# Nanobody substitutions against an acyl carrier protein

The target is an acyl carrier protein from uncultured Oscillibacter sp.

Target sequence: MDSVMERIDKVFKIVFPGKDLTVDEGTTPDEVEGWDSLQHINLLSLLEDEFGIQFDVEQIVSMETVGDIARAVRDLI

Starting nanobody, numbered sequentially like the target: QVQLQESGGGLVQPGGSLRLSCAASGDFFSFYNVGWYRQAPGHQRELVAVKEVFFSPEYTESVKGRFTISRDNARKMVYLQMNSLKPEDTAVYYCNAKLAEVLLRYFGGYDYWGQGTQVTVSS

Predicted starting complex, target first:
Amino acid sequence: MDSVMERIDKVFKIVFPGKDLTVDEGTTPDEVEGWDSLQHINLLSLLEDEFGIQFDVEQIVSMETVGDIARAVRDLI
Amino acid sequence: QVQLQESGGGLVQPGGSLRLSCAASGDFFSFYNVGWYRQAPGHQRELVAVKEVFFSPEYTESVKGRFTISRDNARKMVYLQMNSLKPEDTAVYYCNAKLAEVLLRYFGGYDYWGQGTQVTVSS
């Protein structure tokens, strides 16, 4: 797991506390209990804060997996 | 602004299939959650299926396993494949588009409806 994925995983643990959760690039919302639209907004906001970035609209609408989130982070750091 | 127009409704025997289509016009179609609702005479409009941006489709319990929502962003189309139709599925079916909640910090919320297409399942 590279440092981007490690930092993403730490943010997931903040958003989804009390879960024994480790995410990888193939992880989808169906695999994470409680990952709904509200928590998705919260998750992306916390990732923006963690990495000092701001996702653009085209990146947001193109995301389907944690791997897509990680790609968007890597494109902006 | 999004405009929606449904098609593909009609008369079908119980156990039959229909595919509803919804043609969208306007910009930024990929920014919208899409859905199908239905309304039978004397009843309130009810959700049938929704596909939110990023998330897997969700269905009302009475149609799970029988209906499938899909979309084609390049063609600005929403579909509802309806299999194993029952008389209780008889209704006017409406296409819906609503701005994805994740985008509300960028845009105002919008909710758009088609004019509906009749589905009749004859006993």

Nothing here was tested in an assay: all structures and effects on binding are model predictions.

## 1. V102I and Y106F

With V102I and Y106F in place, the target is predicted to be engaged better than by the starting design. Both positions lie in the binder's CDR3. I102 keeps valine's contacts with target I41 and I60, and its extra carbon reaches target L44. F106 gives up tyrosine's hydrogen bond to the backbone of target F55 but still rests against target V57 and I60. More nonpolar side chains plausibly suit these greasy helical residues, though neither substitution can be credited alone. Both are carried forward.

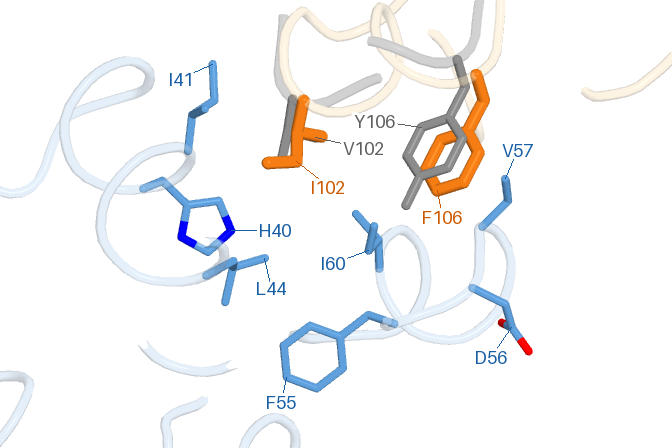
V102I and Y106F near target I41, L44, V57 and I60, with old side chains gray, new ones orange and target residues blue. Throughout, dashed lines are the polar contacts of just the one model drawn; the text counts only contacts that most of the models share.

## 2. V53I

According to the prediction, V53I makes the binder better at holding the target. Valine at this CDR2 position only grazes target V61, whereas the longer isoleucine settles against it. Binder I102 also gains contact with target H40. Closer hydrophobic packing is the likely benefit, and I53 is kept.

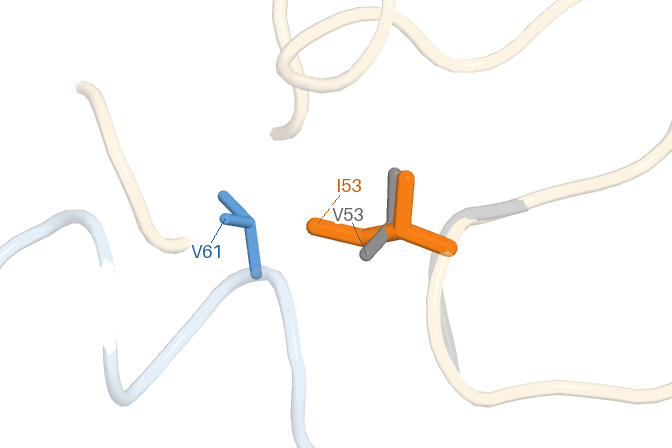
V53I beside target V61.

## 3. F106L

With F106L in place, the binder is predicted to fall far short of the best design so far. The phenylalanine lies against target D56, V57 and I60, but the leucine mutant cannot be placed reliably. Leucine is also hydrophobic, so the site may need the breadth of a flat ring. F106 stays.

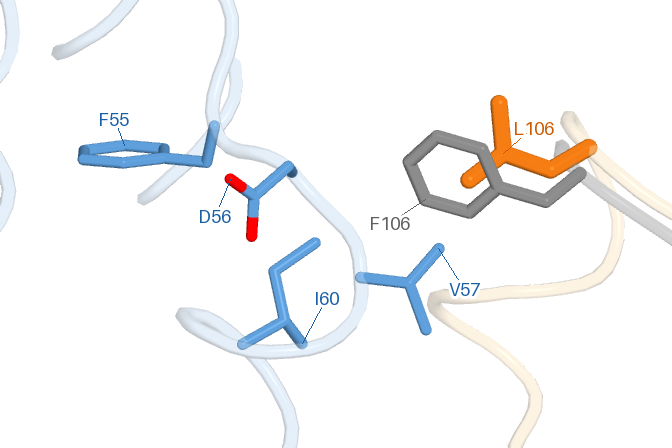
F106L near target D56, V57 and I60.

## 4. F31Y and I102V

With F31Y and I102V in place, the target is predicted to be engaged better than by the best design so far. In CDR1, Y31 preserves the ring's contacts with target V57 and V61, and now also touches and hydrogen bonds to target E58. V102 loses target L44 but retains H40, I41 and I60. The new bond may outweigh that loss, although the substitutions are not tested separately. Both are adopted.

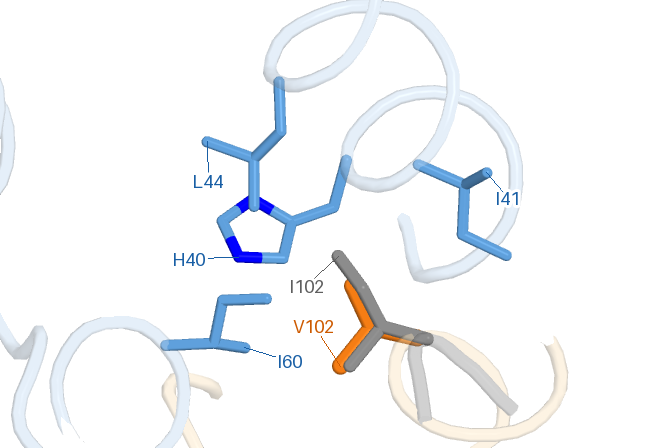
I102V near target H40, I41, L44 and I60.

## 5. Y31S, S56Y and E101I

According to the prediction, Y31S, S56Y and E101I make the binder far worse at holding the target. No dependable complex emerges. Serine removes the ring covering target V57 and V61, tyrosine crowds the CDR2 position that hydrogen bonds to target D30, and isoleucine replaces a CDR3 glutamate that only skims target S37 and I41. Any of these could contribute, and none is kept.

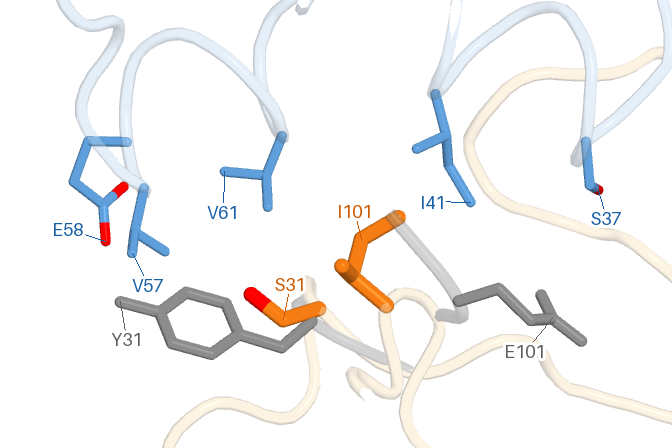
Y31S and E101I laid onto the earlier design's pose, near target S37, I41, V57, E58 and V61.

## 6. F106R

With F106R in place, the binder is predicted to underperform the best design so far by a wide margin. Arginine forms a salt bridge with target E48 and a hydrogen bond to the backbone of target F55, but abandons target V57 and I60. Meanwhile, binder R105 loses its own salt bridge to E48, and binder L103 loses target V61. The mutant apparently sacrifices hydrophobic packing only to shift a charge pair between neighbors. It is discarded.

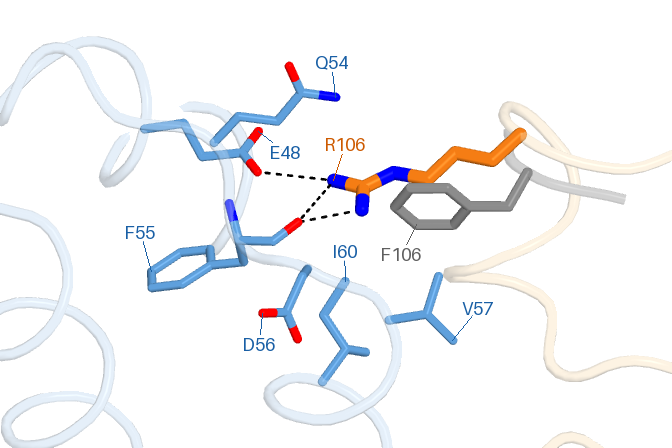
F106R near target E48, F55, V57 and I60.

## 7. F55K and V102M

With F55K and V102M in place, the target is predicted to be engaged far less well than by the best design so far. The binding mode becomes uncertain. Binder F55, in CDR2, normally nestles among target P29, W35, D36, S37 and H40, and a flexible, charged lysine probably fills that space poorly. Methionine may also fit less neatly than valine against target H40, I41 and I60. Neither is retained.

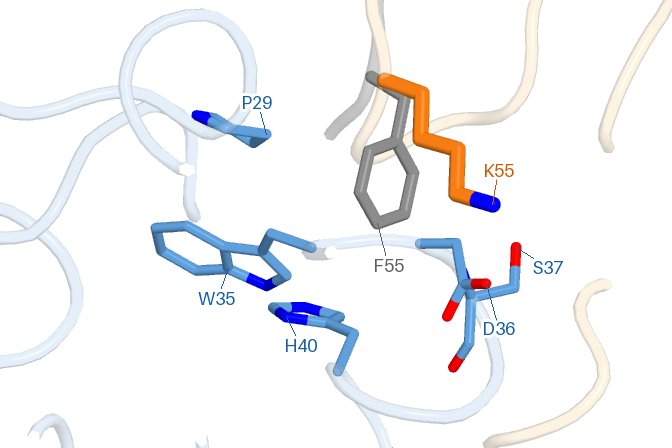
F55K laid onto the earlier design's pose, among target P29, W35, D36, S37 and H40.

## 8. Y31M, V102I and F106N

According to the prediction, Y31M, V102I and F106N leave the binder far worse at holding the target, with no trustworthy placement. I102 has already appeared in improved designs, so suspicion falls on the lost rings. M31 cannot reproduce tyrosine's bond to target E58, and the small, polar N106 is an unlikely partner for target V57 and I60. The mutant is set aside.

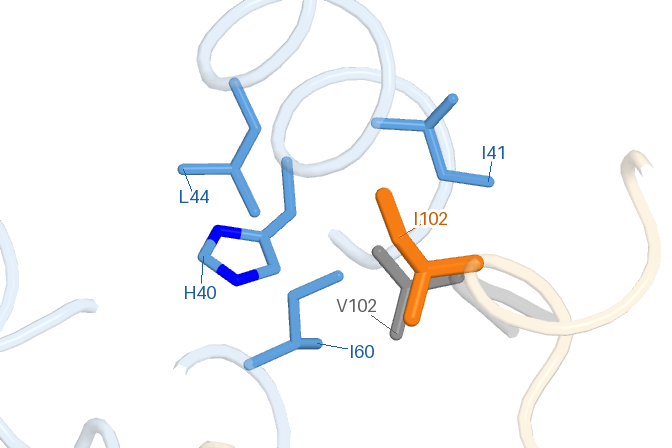
V102I near target H40, I41, L44 and I60.

## 9. Y31F, S56T and R105Q

With Y31F, S56T and R105Q in place, the binder is predicted to trail far behind the best design so far. Its position on the target is unresolved. F31 lacks the hydroxyl that bonds to target E58, T56 adds a methyl group beside the bond to target D30, and Q105 lacks the charge that pairs with target E48. Earlier designs tolerate F31, so the other substitutions, or the combination, seem likelier causes. All are dropped.

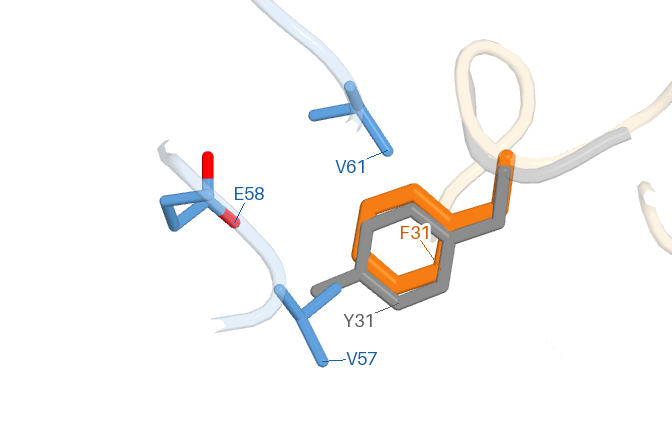
Y31F near target V57, E58 and V61.

## 10. F54N and F55D

With F54N and F55D in place, the target is predicted to be engaged far more poorly than by the best design so far. The model finds no convincing arrangement. These adjacent CDR2 rings share target P29, W35 and H40, and binder F54 extends to the target's loop residues M63 and E64. Small polar side chains would leave much of this surface uncovered, and the aspartate may be repelled by target D36. Both phenylalanines stay.

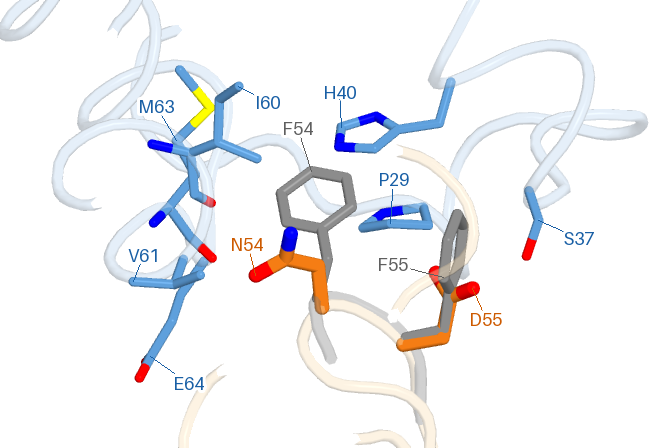
F54N and F55D laid onto the earlier design's pose, near target P29, S37, H40, M63 and E64.

## 11. F55L and E101N

According to the prediction, F55L and E101N make the binder far worse at holding the target. L55 retains target W35, D36, S37 and H40 but no longer reaches P29, and binder S56 loses its bond to target D30. N101 gains a hydrogen bond to target S37, and binder F54 picks up target T65. These gains apparently cannot offset a looser fit around P29 and D30, though either substitution could be responsible. Neither is carried forward.

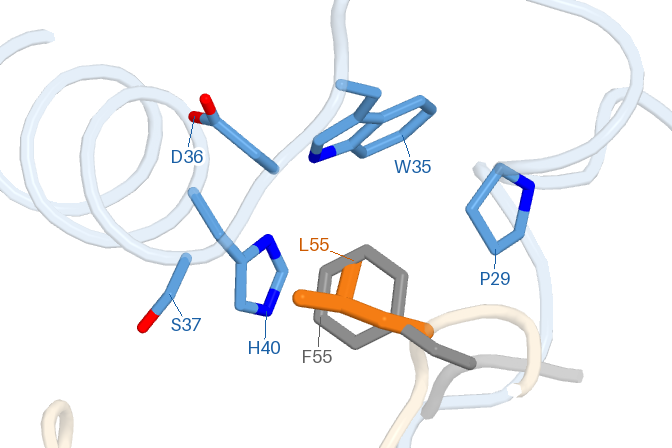
F55L among target P29, W35, D36, S37 and H40.

## 12. I53L, F54P and S56M

With I53L, F54P and S56M in place, the binder is predicted to underperform the best design so far. L53 only brushes target V61, suggesting that shape matters here as well as size. P54 keeps just H40 of the target residues that phenylalanine covers. M56 touches target D30 but loses serine's hydrogen bond. Each change thins the CDR2 interface, and all are rejected.

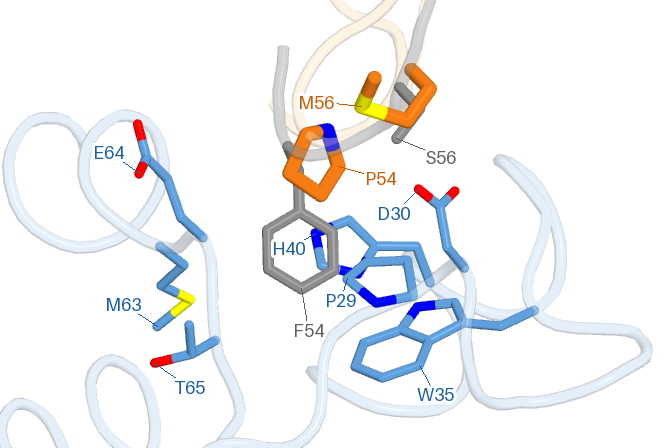
F54P and S56M near target P29, D30, W35, H40, M63 and E64.

## 13. E52D, E101R and R105G

With E52D, E101R and R105G in place, the target is predicted to be engaged far worse than by the best design so far. The mutant has no reliable docking position. In CDR2, aspartate shortens the side chain that hydrogen bonds to target S37. R101 reverses a charge near target S37 and I41, while G105 removes the salt bridge to target E48 and may loosen CDR3. The effects cannot be separated, and none of the substitutions is kept.

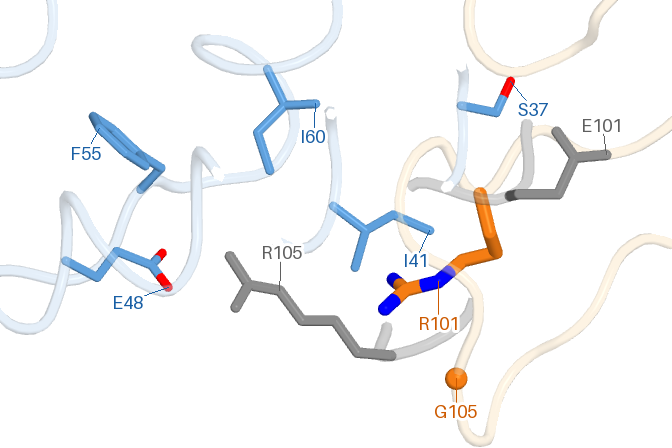
E101R and R105G laid onto the earlier design's pose, near target S37, I41 and E48.

## 14. E52I, L103V and F107M

According to the prediction, E52I, L103V and F107M make the binder better at holding the target. I52 forfeits the hydrogen bond to target S37, and M107 loses phenylalanine's contact with target V57, neither finding a lasting new partner. V103 keeps target V57 but releases I60 and V61, while binder F54 gains target T65. These contacts, mostly losses, do not explain the improvement. All three substitutions are carried forward.

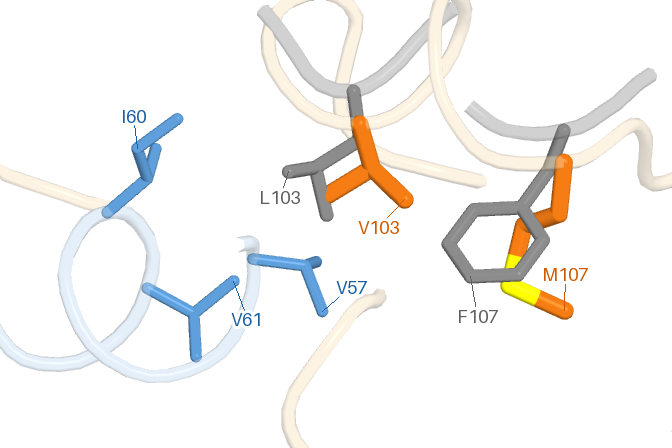
L103V and F107M near target V57, I60 and V61.

## 15. F106L

With F106L in place in this updated background, the binder is predicted to underperform the best design so far. Leucine leaves target D56, V57 and I60 and merely grazes target I41, although binder V102 regains target H40. The penalty is milder than in mutant 3, but again suggests that this patch prefers a ring. F106 remains.

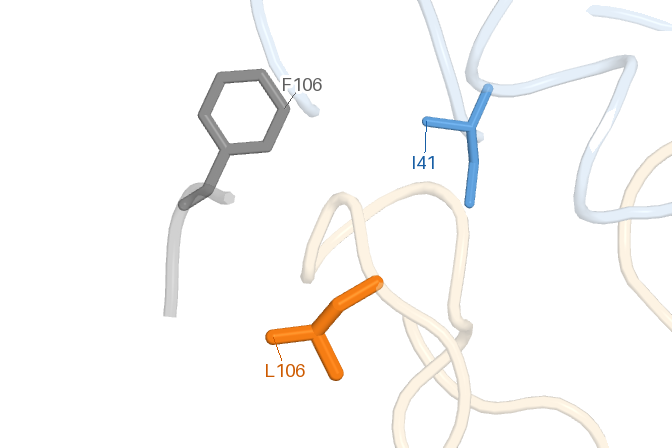
F106L near target I41, with the old binder laid onto the new pose.

## 16. V103Y

With V103Y in place, the target is predicted to be engaged far less well than by the best design so far. Valine sits against target V57, whereas the tyrosine mutant yields no credible complex. Since leucine and valine are both accommodated, this CDR3 position probably lacks room for a rigid ring with a polar tip. V103 is retained.

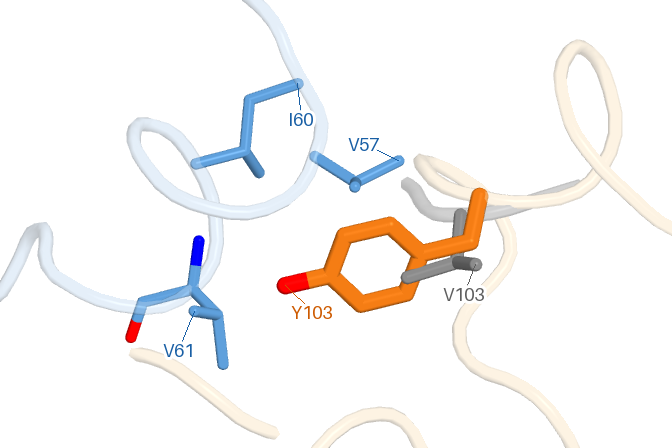
V103Y near target V57, I60 and V61.

## 17. F55Y

According to the prediction, F55Y makes the binder far worse at holding the target. Adding just a hydroxyl leaves the binding mode in doubt. The site formed by target P29, W35, D36, S37 and H40 may offer it neither space nor a suitable hydrogen-bond partner. Together with the leucine, lysine and aspartate mutants, this suggests a close fit to phenylalanine, which stays.

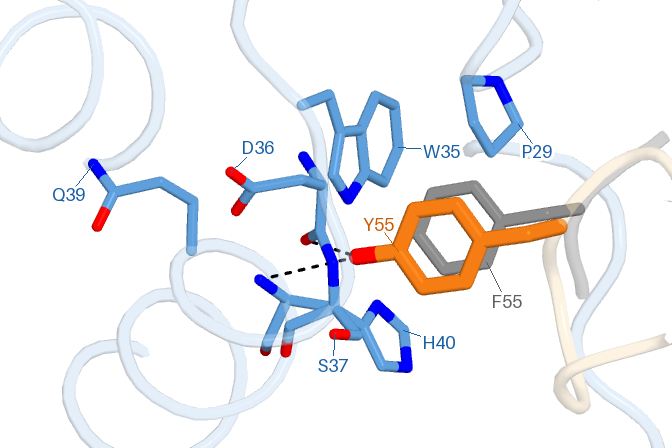
F55Y among target P29, W35, D36, S37 and H40.

## 18. Y31R, F54L and S56N

With Y31R, F54L and S56N in place, the binder is predicted to fall far below the best design so far, and its placement is unreliable. R31 could in principle pair with target E58, but removes the ring over target V57 and V61. L54 offers less surface to the patch running from target P29 to T65, and N56 may disturb the bond to target D30. No single cause can be assigned, and the mutant is discarded.

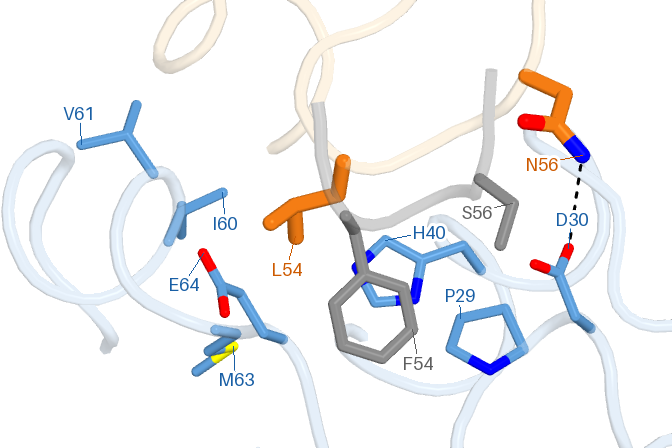
F54L and S56N near target P29, D30, H40, M63 and E64.

## What the predictions favor

The best design overall is mutant 14, which carries F31Y, E52I, V53I, L103V, Y106F and F107M. It has a confidently modelled interface and is predicted to bind far better than the starting nanobody.

Final sequence: QVQLQESGGGLVQPGGSLRLSCAASGDFFSYYNVGWYRQAPGHQRELVAVKIIFFSPEYTESVKGRFTISRDNARKMVYLQMNSLKPEDTAVYYCNAKLAEVVLRFMGGYDYWGQGTQVTVSS

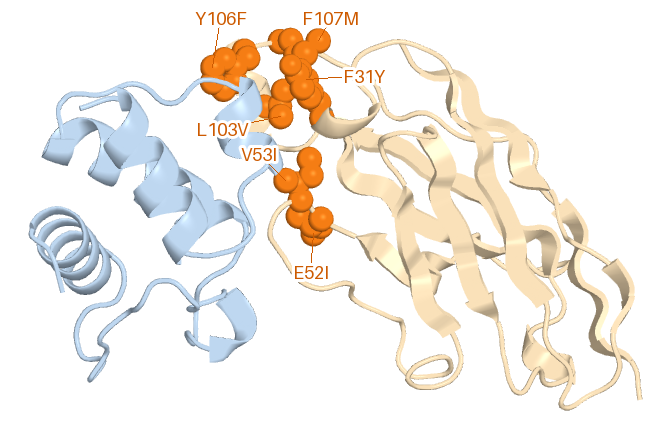
The final complex, with the target pale blue, the binder pale orange and side chains that differ from the start shown as orange spheres.

The predictions favor aromatic rings fitted to two regions of the target. Binder F54 and F55 cover the area around target P29, W35 and H40, while binder Y31 and F106 lie against the helical surface of target V57, I60 and V61. The evidence is most direct at binder positions 55 and 106, where single substitutions for phenylalanine are unfavorable. Between the rings, branched aliphatic side chains are preferred: isoleucine at 53, valine or isoleucine at 102, and valine or leucine at 103.

The favored design also pairs binder Y31 with target E58, binder S56 with target D30, and binder R105 with target E48, although no single substitution isolates the value of these polar links. The original contacts of binder positions 52 and 107 appear dispensable. The changes to avoid are a hydroxyl on the binder's ring at 55, a bulky ring at 103, and any trade of the aromatic packing at 54, 55 or 106 for smaller or charged side chains, even when a new hydrogen bond or salt bridge forms.